The starting design is a three-helix minibinder of 76 residues that lies against an exopolyphosphatase-like protein from the Bacteroidota/Chlorobiota group, possibly a single domain of it.

Target: MTDTGSFKFDRTDKETHLITAELLEHGLEPYGIYSEVYNKATIGKLHLLGRFLENIELFNDDKTAYSVMLQKDFEETGTDEYAIEGFSTHLMSLSTVVLAIVFTETKRGVKLSFRSKGSIKSNQLAAEFGGGGHQNAAGSFIFGGNIKTVINEVKKASEKYIK

Starting design: MKEEIKSKIKRFEKLMDDKTKEFNKKYFGELSIDVDPEKYKELKKSEEGFDAFMEMNRELSRPNNLVTSLQQMLKQ

Computed backbone of the complex, before any changes:
């Protein structure tokens, strides 16, 4: 996962892991891990992530998580809808969650991102809204959708995919 | 490289806007991307309207995903 500036690209993955483990044992965080994360993020993207995390909601006995990004969230953090790449990983990190949904408000409608674990067919759920993808990673775009209405409709439709 | 990516983004965004304008013209007589949201709500109540929105969802999903990917390439 981690690419660090202190590691040579031609080093083996095993050597990299051993050096990283030794640094952690002495209470040092690996420079490369921190550098890679922080060198890729702007302050606005971090503020946007904060809003994303605050907006997390759970339902279906905590098996389904979602979060919502509104146009004002992008405006107020100086970001755009494309800054949310990877945010769904935070939903999937919750131990009870097997289906994660990210709703993104856009000028043309609402963008849906589905991620799931195991046999949960997020691509079939996406297809109910005109989209598609892979079983565990799918998406849809709901033209002209109102964010609150879309959230309610998608939550209801998702229930039959959770057993 | 970046200039080509930006050009593709603009073409896909124009495609999506054009499809939106044609939809709004067909059903509401408005050649615009901005219409009263209640018009969409009323149209969706009919079987024909629901099918029309589902077709728009299918038509816009791919170019929207492509624009998303291209924009993320520019910001990396």
């Amino acid at each position: 996962m981690t690419d660090t500036g202190s590691f040579k690209f031609d080093r083996t993955d095993k050597e990299t892991h051993l050096i990283t483990a030794e640094l952690l044992e002495h209470g040092l965080e690996p420079y490369g891990i921190y550098s890679e994360v922080y060198n890729k993020a702007t302050i606005g993207k971090l503020h946007l992530l904060g809003r994303f995390l605050e907006n997390i909601e759970l339902f279906n006995d905590d098996k389904t998580a979602y979060s919502v990004m509104l146009q004002k969230d992008f405006e107020e953090t100086g970001t755009d809808e494309y800054a949310i790449e990877g945010f769904s990983t935070h939903l999937m990190s919750l131990s009870t969650v097997v289906l994660a949904i990210v709703f993104t408000e856009t000028k043309r409608g609402v963008k849906l991102s589905f991620r799931s674990k195991g046999s949960i067919k997020s691509n079939q759920l996406a297809a109910e809204f005109g989209g598609g993808g892979h079983q565990n990673a799918a998406g849809s775009f709901i033209f002209g959708g109102n964010i609150k209405t879309v959230i309610n409709e998608v939550k209801k439709a998702s229930e039959k995919y959770i057993k | 490289m970046k200039e080509e990516i930006k050009s593709k983004i603009k073409r896909f965004e124009k495609l999506m806007d054009d499809k939106t304008k044609e939809f709004n013209k067909k059903y509401f007589g408005e050649l615009s991307i901005d219409v009263d949201p209640e018009k969409y709500k009323e149209l969706k109540k009919s079987e024909e309207g629901f099918d029309a929105f589902m077709e728009m969802n299918r038509e816009l999903s791919r170019p929207n995903n492509l624009v998303t990917s291209l924009q993320q390439m520019l910001k990396q």

All three helices gather around Phe143, on a target strand. The first also reaches the target's loop residue Arg108, while the third runs past the target's Phe141 to Tyr82. Every structure and binding outcome here is a computed prediction, not an experimental measurement. Each mutant is made from and compared with the baseline, the best design so far.

Q: What happens with tyrosine in place of Gln71, which lies on the binder's third helix against the target's Tyr82?

A: The mutant ranks lower and is set aside. It has no reliable modelled position on the target, so contacts cannot explain the loss.

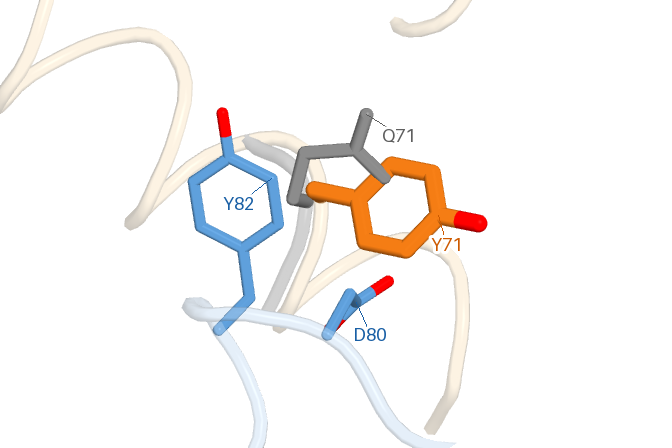
Tyrosine in place of Gln71, overlaid on the baseline pose by the target's Asp80 and Tyr82, with the old side chain gray, the new one orange and target residues blue. Dashes in these pictures mark polar contacts in a single prediction; the text follows the consensus of the predictions, so the two can differ.

Q: How does the binder fare with serine in place of Thr20, a first-helix residue touching the target's Phe143?

A: Predicted binding is weaker, and the pose becomes uncertain. Serine lacks threonine's methyl group, which may help cover the aromatic ring.

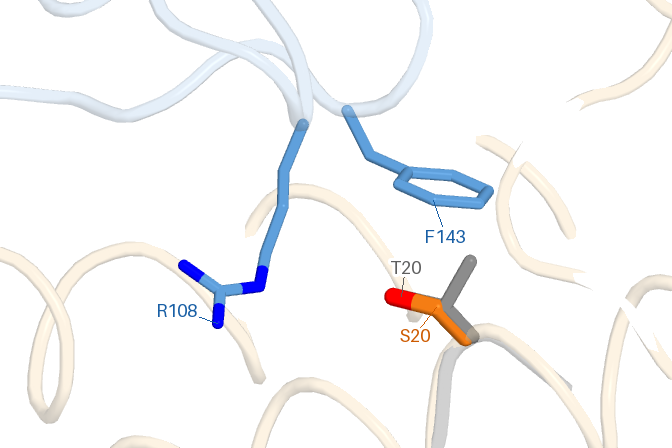
Serine in place of Thr20, overlaid on the baseline pose by the target's Arg108 and Phe143.

Q: The binder's Glu13, in the first helix, meets the target's Arg108 through a backbone hydrogen bond. What about lysine in place of Glu13?

A: Computed binding goes down sharply, with no dependable pose. Reversing the charge near a positive arginine may create repulsion.

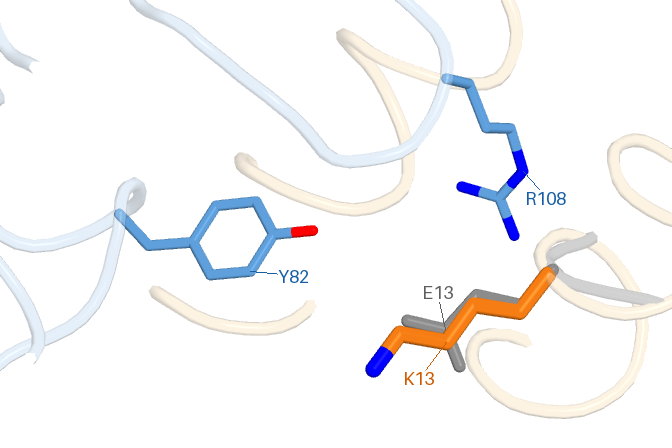
Lysine in place of Glu13, overlaid on the baseline pose by the target's Tyr82 and Arg108.

Q: What comes of glutamine in place of Asn57, serine in place of Asn64 and glutamate in place of Gln71, all in the binder's third helix?

A: Asn57 hydrogen-bonds to the target backbone at Phe129 and Phe143 and touches Phe141 and Ile142, while Asn64 meets the target's Phe141 and Gln71 its Tyr82. The combination is predicted to be very damaging, and its placement is unresolved. A longer residue 57 could misalign the hydrogen bonds, but no single edit can be blamed.

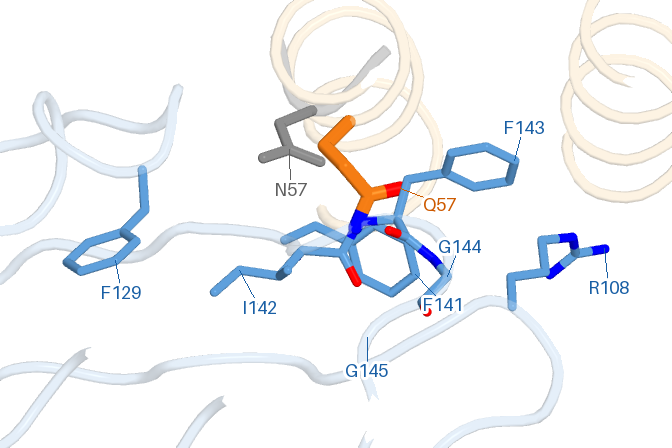
Glutamine in place of Asn57, overlaid on the baseline pose near the target's Phe129 and Phe141 to Gly145.

Q: How does the binder take glutamate in place of Asp17, arginine in place of Lys44 and arginine in place of Gln76?

A: Asp17 forms a salt bridge with the target's Arg108, Lys44 on the second helix grazes the target's Phe143 to Gly145, and terminal Gln76 has no lasting contact. This mutant ranks far lower and yields no trustworthy pose. The salt bridge might depend on aspartate's shorter reach, though the edits cannot be separated.

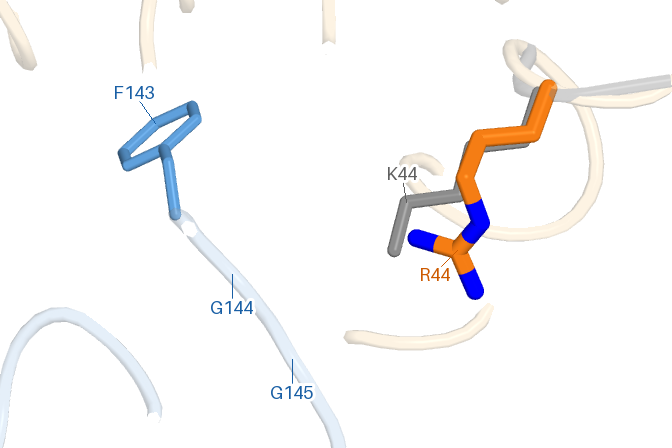
Arginine in place of Lys44, overlaid on the baseline pose by the target's Phe143, Gly144 and Gly145.

Q: What does serine in place of Asn64 do alone, where the binder's third helix rests on the target's Phe141?

A: Predicted binding is much stronger, and this mutant becomes the baseline. Ser64 still touches Phe141, but the binder shifts. Its Met16 reaches that ring too, and its Glu13 meets the target's Tyr82, despite nearing the like-charged Glu81. The binder's Met54 and Asn57 let go of the target's Phe129, and Asn57 also leaves Phe141.

The smaller side chain probably lets the helix settle differently over the ring. The earlier loss involving this serine therefore seems to stem from its companion edits or their combination.

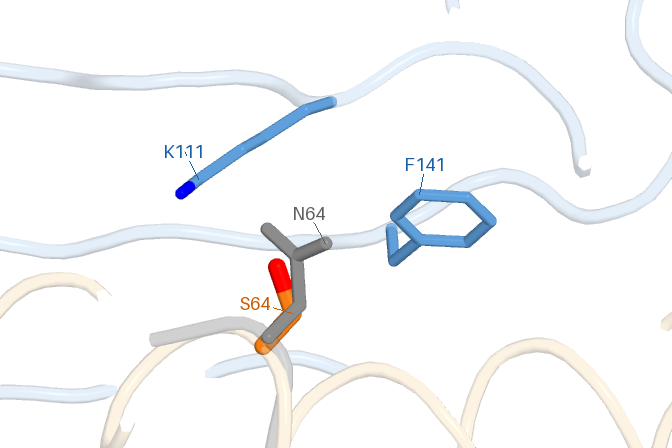
Serine in place of Asn64 by the target's Lys111 and Phe141, with the old binder overlaid on the new pose.

Q: On this baseline, what is the effect of serine in place of Thr20, the binder residue still touching the target's Phe143?

A: The mutant ranks far lower. Serine keeps the ring contact, but the pose moves and the binder's Lys44 loses a hydrogen bond to the backbone of the target's Gly144. New contacts, from the binder's Ile33 to the target's Arg108 and from its Phe53 to the target's Ile142, apparently do not compensate.

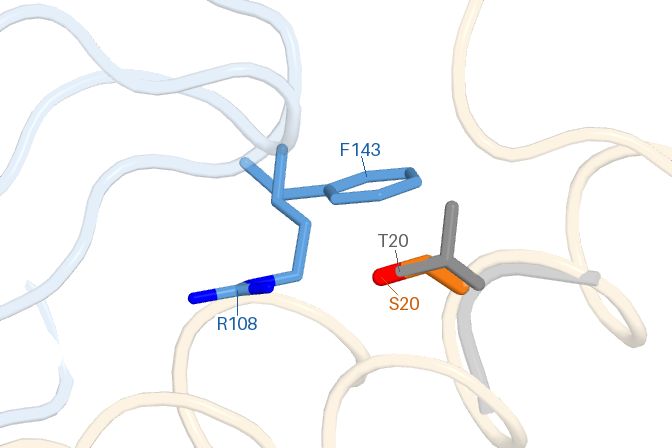
Serine in place of Thr20, with the target's Arg108 and Phe143.

Q: The binder's Asn65, in the third helix, hydrogen-bonds to the backbone of the target's Gly132 and Gly139. What follows from glutamine in place of Asn65?

A: Computed binding drops steeply. Glutamine makes neither bond and only brushes the target's Lys111. The binder shifts, regaining some starting contacts but losing Met16's contact with the target's Phe141 and Ser61's bond to the target's Gly130 backbone. One extra methylene probably carries the amide past its partners.

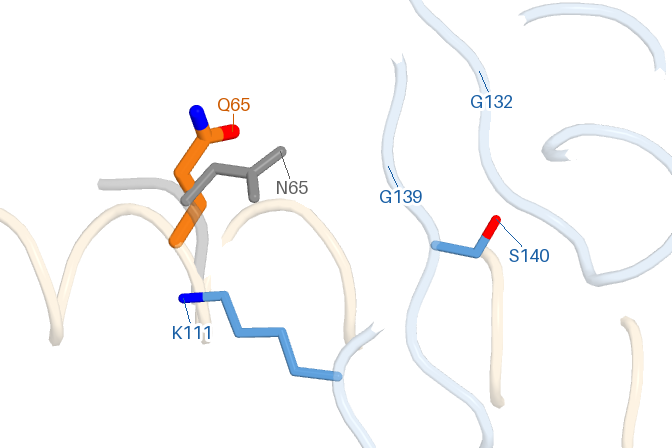
Glutamine in place of Asn65, with the target's Lys111, Gly132, Gly139 and Ser140.

Q: What about asparagine in place of Met56, which reaches from the binder's third helix to the target's Phe143?

A: The edit is predicted to be highly damaging, leaving the pose in doubt. A short polar amide is probably a poor substitute for flexible, nonpolar methionine against a ring.

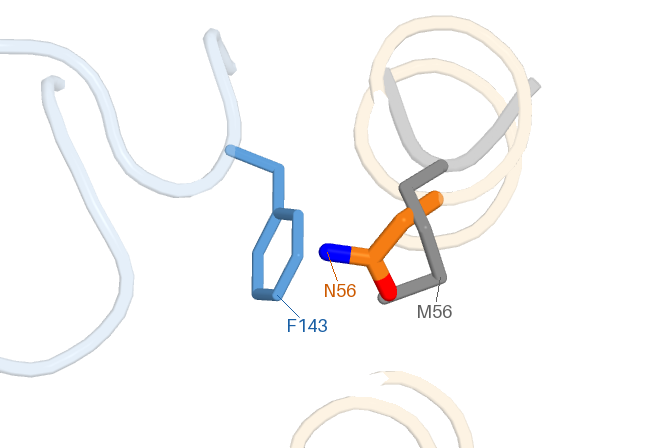
Asparagine in place of Met56, overlaid on the baseline pose by the target's Phe143.

Q: The binder's Lys44 now hydrogen-bonds to the backbone of the target's Gly144. What happens with alanine in place of Lys44?

A: Predicted binding is far weaker, and no clear placement emerges. Alanine has neither the reach nor the amino group for that bond, which may account for the loss.

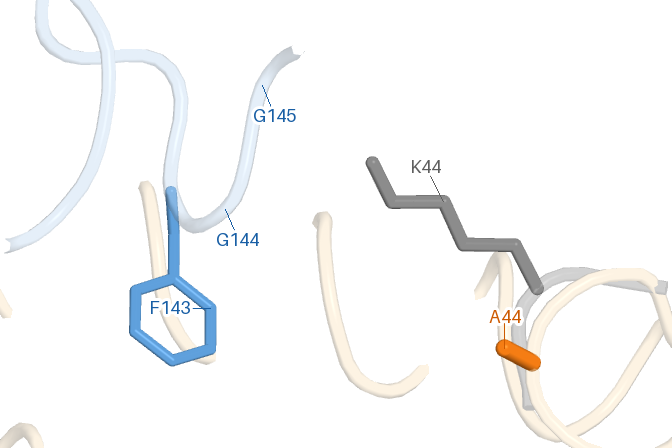
Alanine in place of Lys44, overlaid on the baseline pose by the target's Phe143, Gly144 and Gly145.

Q: How does the binder fare with tryptophan in place of Met1, leucine in place of Glu13 and phenylalanine in place of Asn65?

A: Met1 has no regular partner, Glu13 hydrogen-bonds to the target's Tyr82 near Glu81, and Asn65 bonds to the target's Gly132 and Gly139. The mutant ranks much lower, without a settled pose. Nonpolar side chains cannot supply those hydrogen bonds, a plausible cause, although each edit's share is unknown.

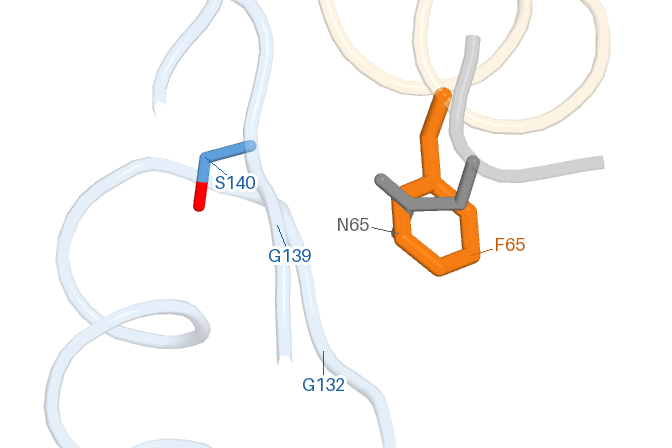
Phenylalanine in place of Asn65, overlaid on the baseline pose by the target's Gly132, Gly139 and Ser140.

Q: What comes of leucine in place of Met16, a residue on the binder's first helix that touches the target's Arg108 and Phe141?

A: Computed binding goes down a long way, and the pose is unreliable. Leucine is also hydrophobic, but its shorter, branched shape may not fit between those partners.

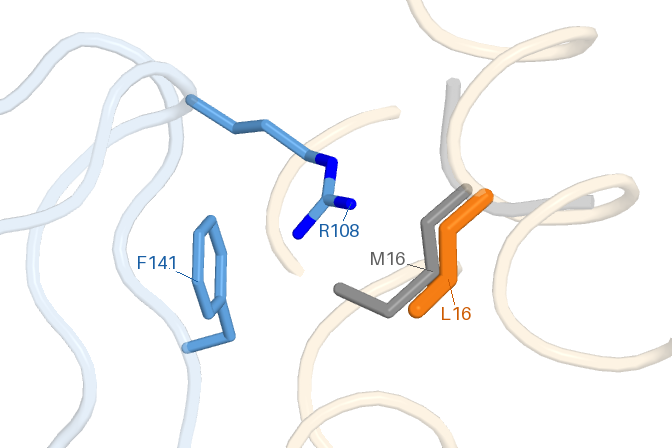
Leucine in place of Met16, overlaid on the baseline pose by the target's Arg108 and Phe141.

Q: The binder's Phe23, also in the first helix, lies against the target's Phe143. What does threonine in place of Phe23 do?

A: It is predicted to be severely damaging, with the binder's position undetermined. Small, polar threonine probably cannot replace the broad contact between aromatic rings.

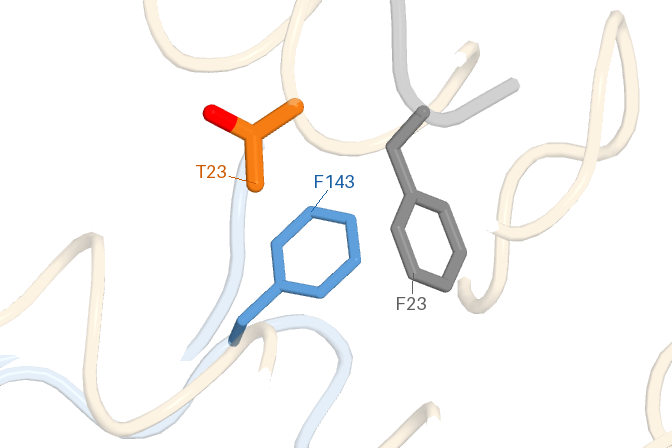
Threonine in place of Phe23, overlaid on the baseline pose by the target's Phe143.

Q: What happens when the binder combines serine in place of Thr20, lysine in place of Phe50 and tyrosine in place of Gln71?

A: Thr20 touches the target's Phe143, Phe50 in the third helix has no consistent target contact, and Gln71 meets the target's Tyr82. Together the edits are predicted to be advantageous, and all three enter the baseline. Ser20 stays on Phe143, Lys50 remains free, and Tyr71 spans the target's Glu81 and Tyr82. The pose shifts, and the binder's Lys44 loses its bond to the target's Gly144, so that bond is not always needed.

Tyrosine may offer broader contact, and lysine may suit a position off the interface. Yet Ser20 and Tyr71 each ranked lower alone on earlier baselines, and Lys50 is untested alone, so the credit belongs to the combination.

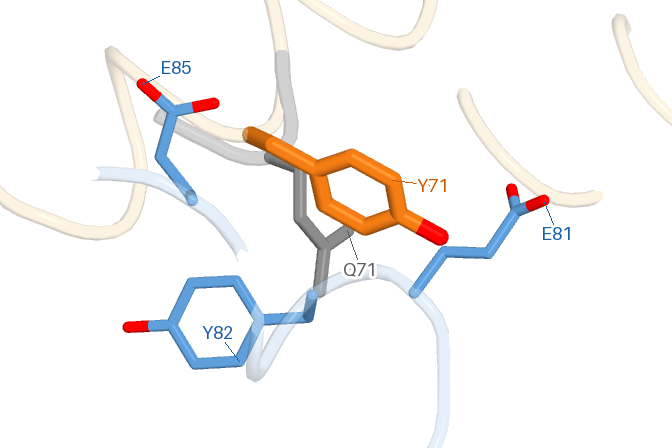
Tyrosine in place of Gln71 by the target's Glu81, Tyr82 and Glu85, with the old binder overlaid on the new pose.

Q: What about lysine in place of Glu48, glutamate in place of Ser61 and glutamine in place of Ser64, along the binder's third helix?

A: Glu48 makes no sustained contact, Ser61 touches the target's Ser140 and bonds to its Phe141 backbone, and Ser64 rests on that ring. Predicted binding is much weaker, and no convincing pose results. Enlarging both serines may crowd the target strand, though no edit is isolated.

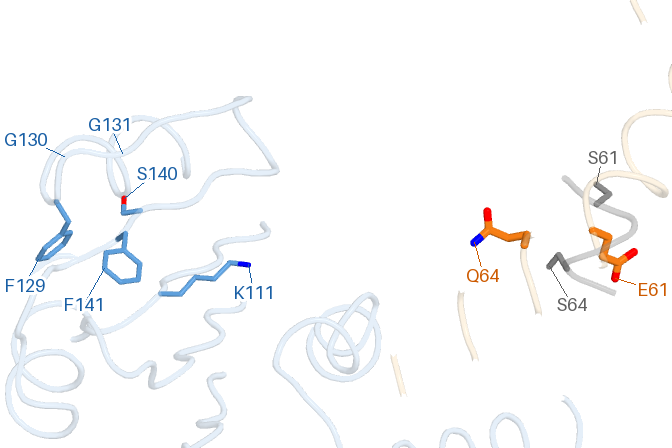
Glutamate in place of Ser61 and glutamine in place of Ser64, with the target's Lys111, Phe129 to Gly131, Ser140 and Phe141.

Q: What is the effect of leucine in place of Ser61, the binder residue beside the target's Ser140 and bonded to its Phe141 backbone?

A: The mutant ranks lower. Leucine touches the target's Gly131 and Gly139 to Phe141, but forms no hydrogen bond. The shifted binder regains the target's Phe129 and adds a salt bridge from Glu13 to the target's Arg108, while its Asn65 loses the glycine bonds and its Met16 leaves Phe141. Added bulk apparently displaces more valuable polar contacts.

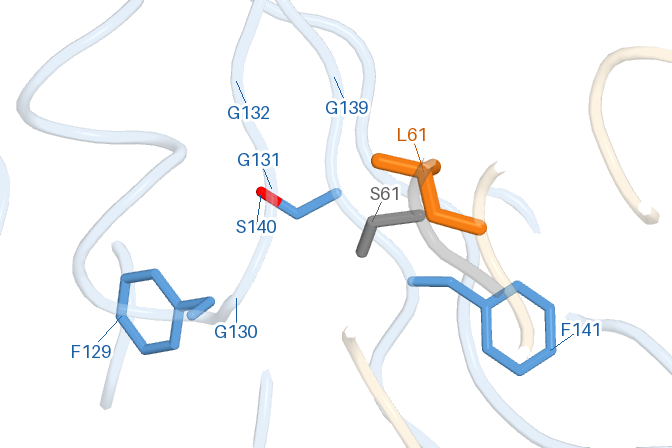
Leucine in place of Ser61, with the target's Phe129 to Gly132 and Gly139 to Phe141.

Q: How does the binder take tyrosine in place of Phe12, leucine in place of Glu55 and valine in place of Leu60?

A: Phe12 skims the target's Ile19, Glu55 has no persistent partner, and Leu60 lies against the target's Phe141 and Phe143. Computed binding falls heavily, and the pose is unclear. Valine may be too short to span the rings and favors helices less, but the other edits could contribute.

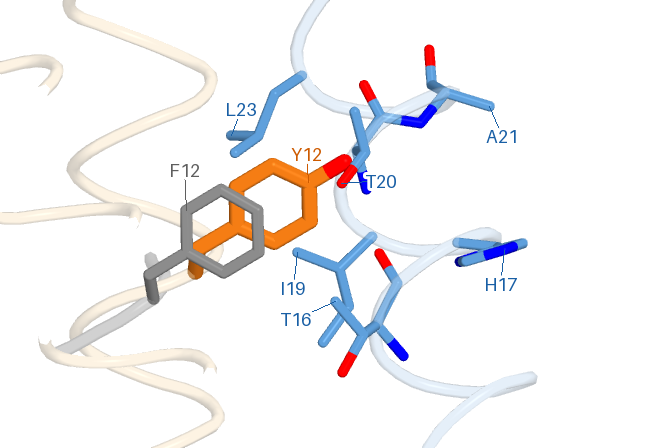
Tyrosine in place of Phe12, overlaid on the baseline pose near the target's Thr16, His17 and Ile19.

The best design overall carries serine in place of Thr20, lysine in place of Phe50, serine in place of Asn64 and tyrosine in place of Gln71. It ranks far higher than the start, and its interface is predicted with confidence.

Final design: MKEEIKSKIKRFEKLMDDKSKEFNKKYFGELSIDVDPEKYKELKKSEEGKDAFMEMNRELSRPSNLVTSLYQMLKQ

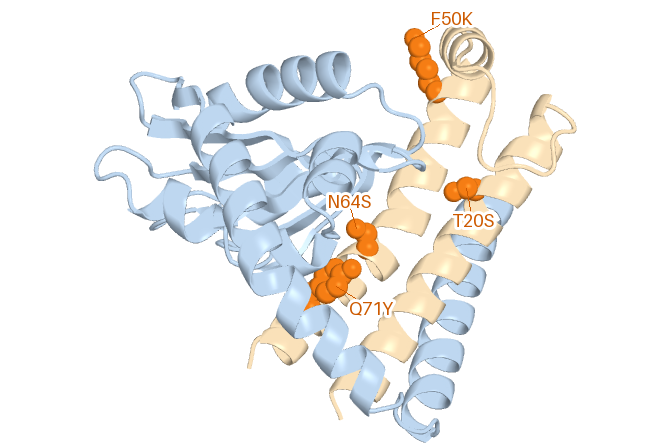
The final complex, with the target pale blue, the binder pale orange and side chains that differ from the start as orange spheres.

For this target, the predictions favor a hydrophobic cradle around Phe141 and Phe143, built from the binder's Met16, Phe23, Tyr40, Phe53, Met56 and Leu60. Beside it, they favor serine at binder position 64 and short polar side chains that bond to the target backbone: Asn57 to Phe143, Ser61 to Phe141, and Asn65 to Gly132 and Gly139. At the edges, the binder's Asp17 and Arg62 pair with the target's Arg108 and Asp13, and its Tyr71 covers the target's Glu81 and Tyr82. Tyr71 and Ser20 are supported only together with Lys50 on the Ser64 background.

The predictions argue against lengthening binder residues 61 or 65, shortening 16, 23 or 56, and, at least on the backgrounds tested, putting lysine at 13 or alanine at 44.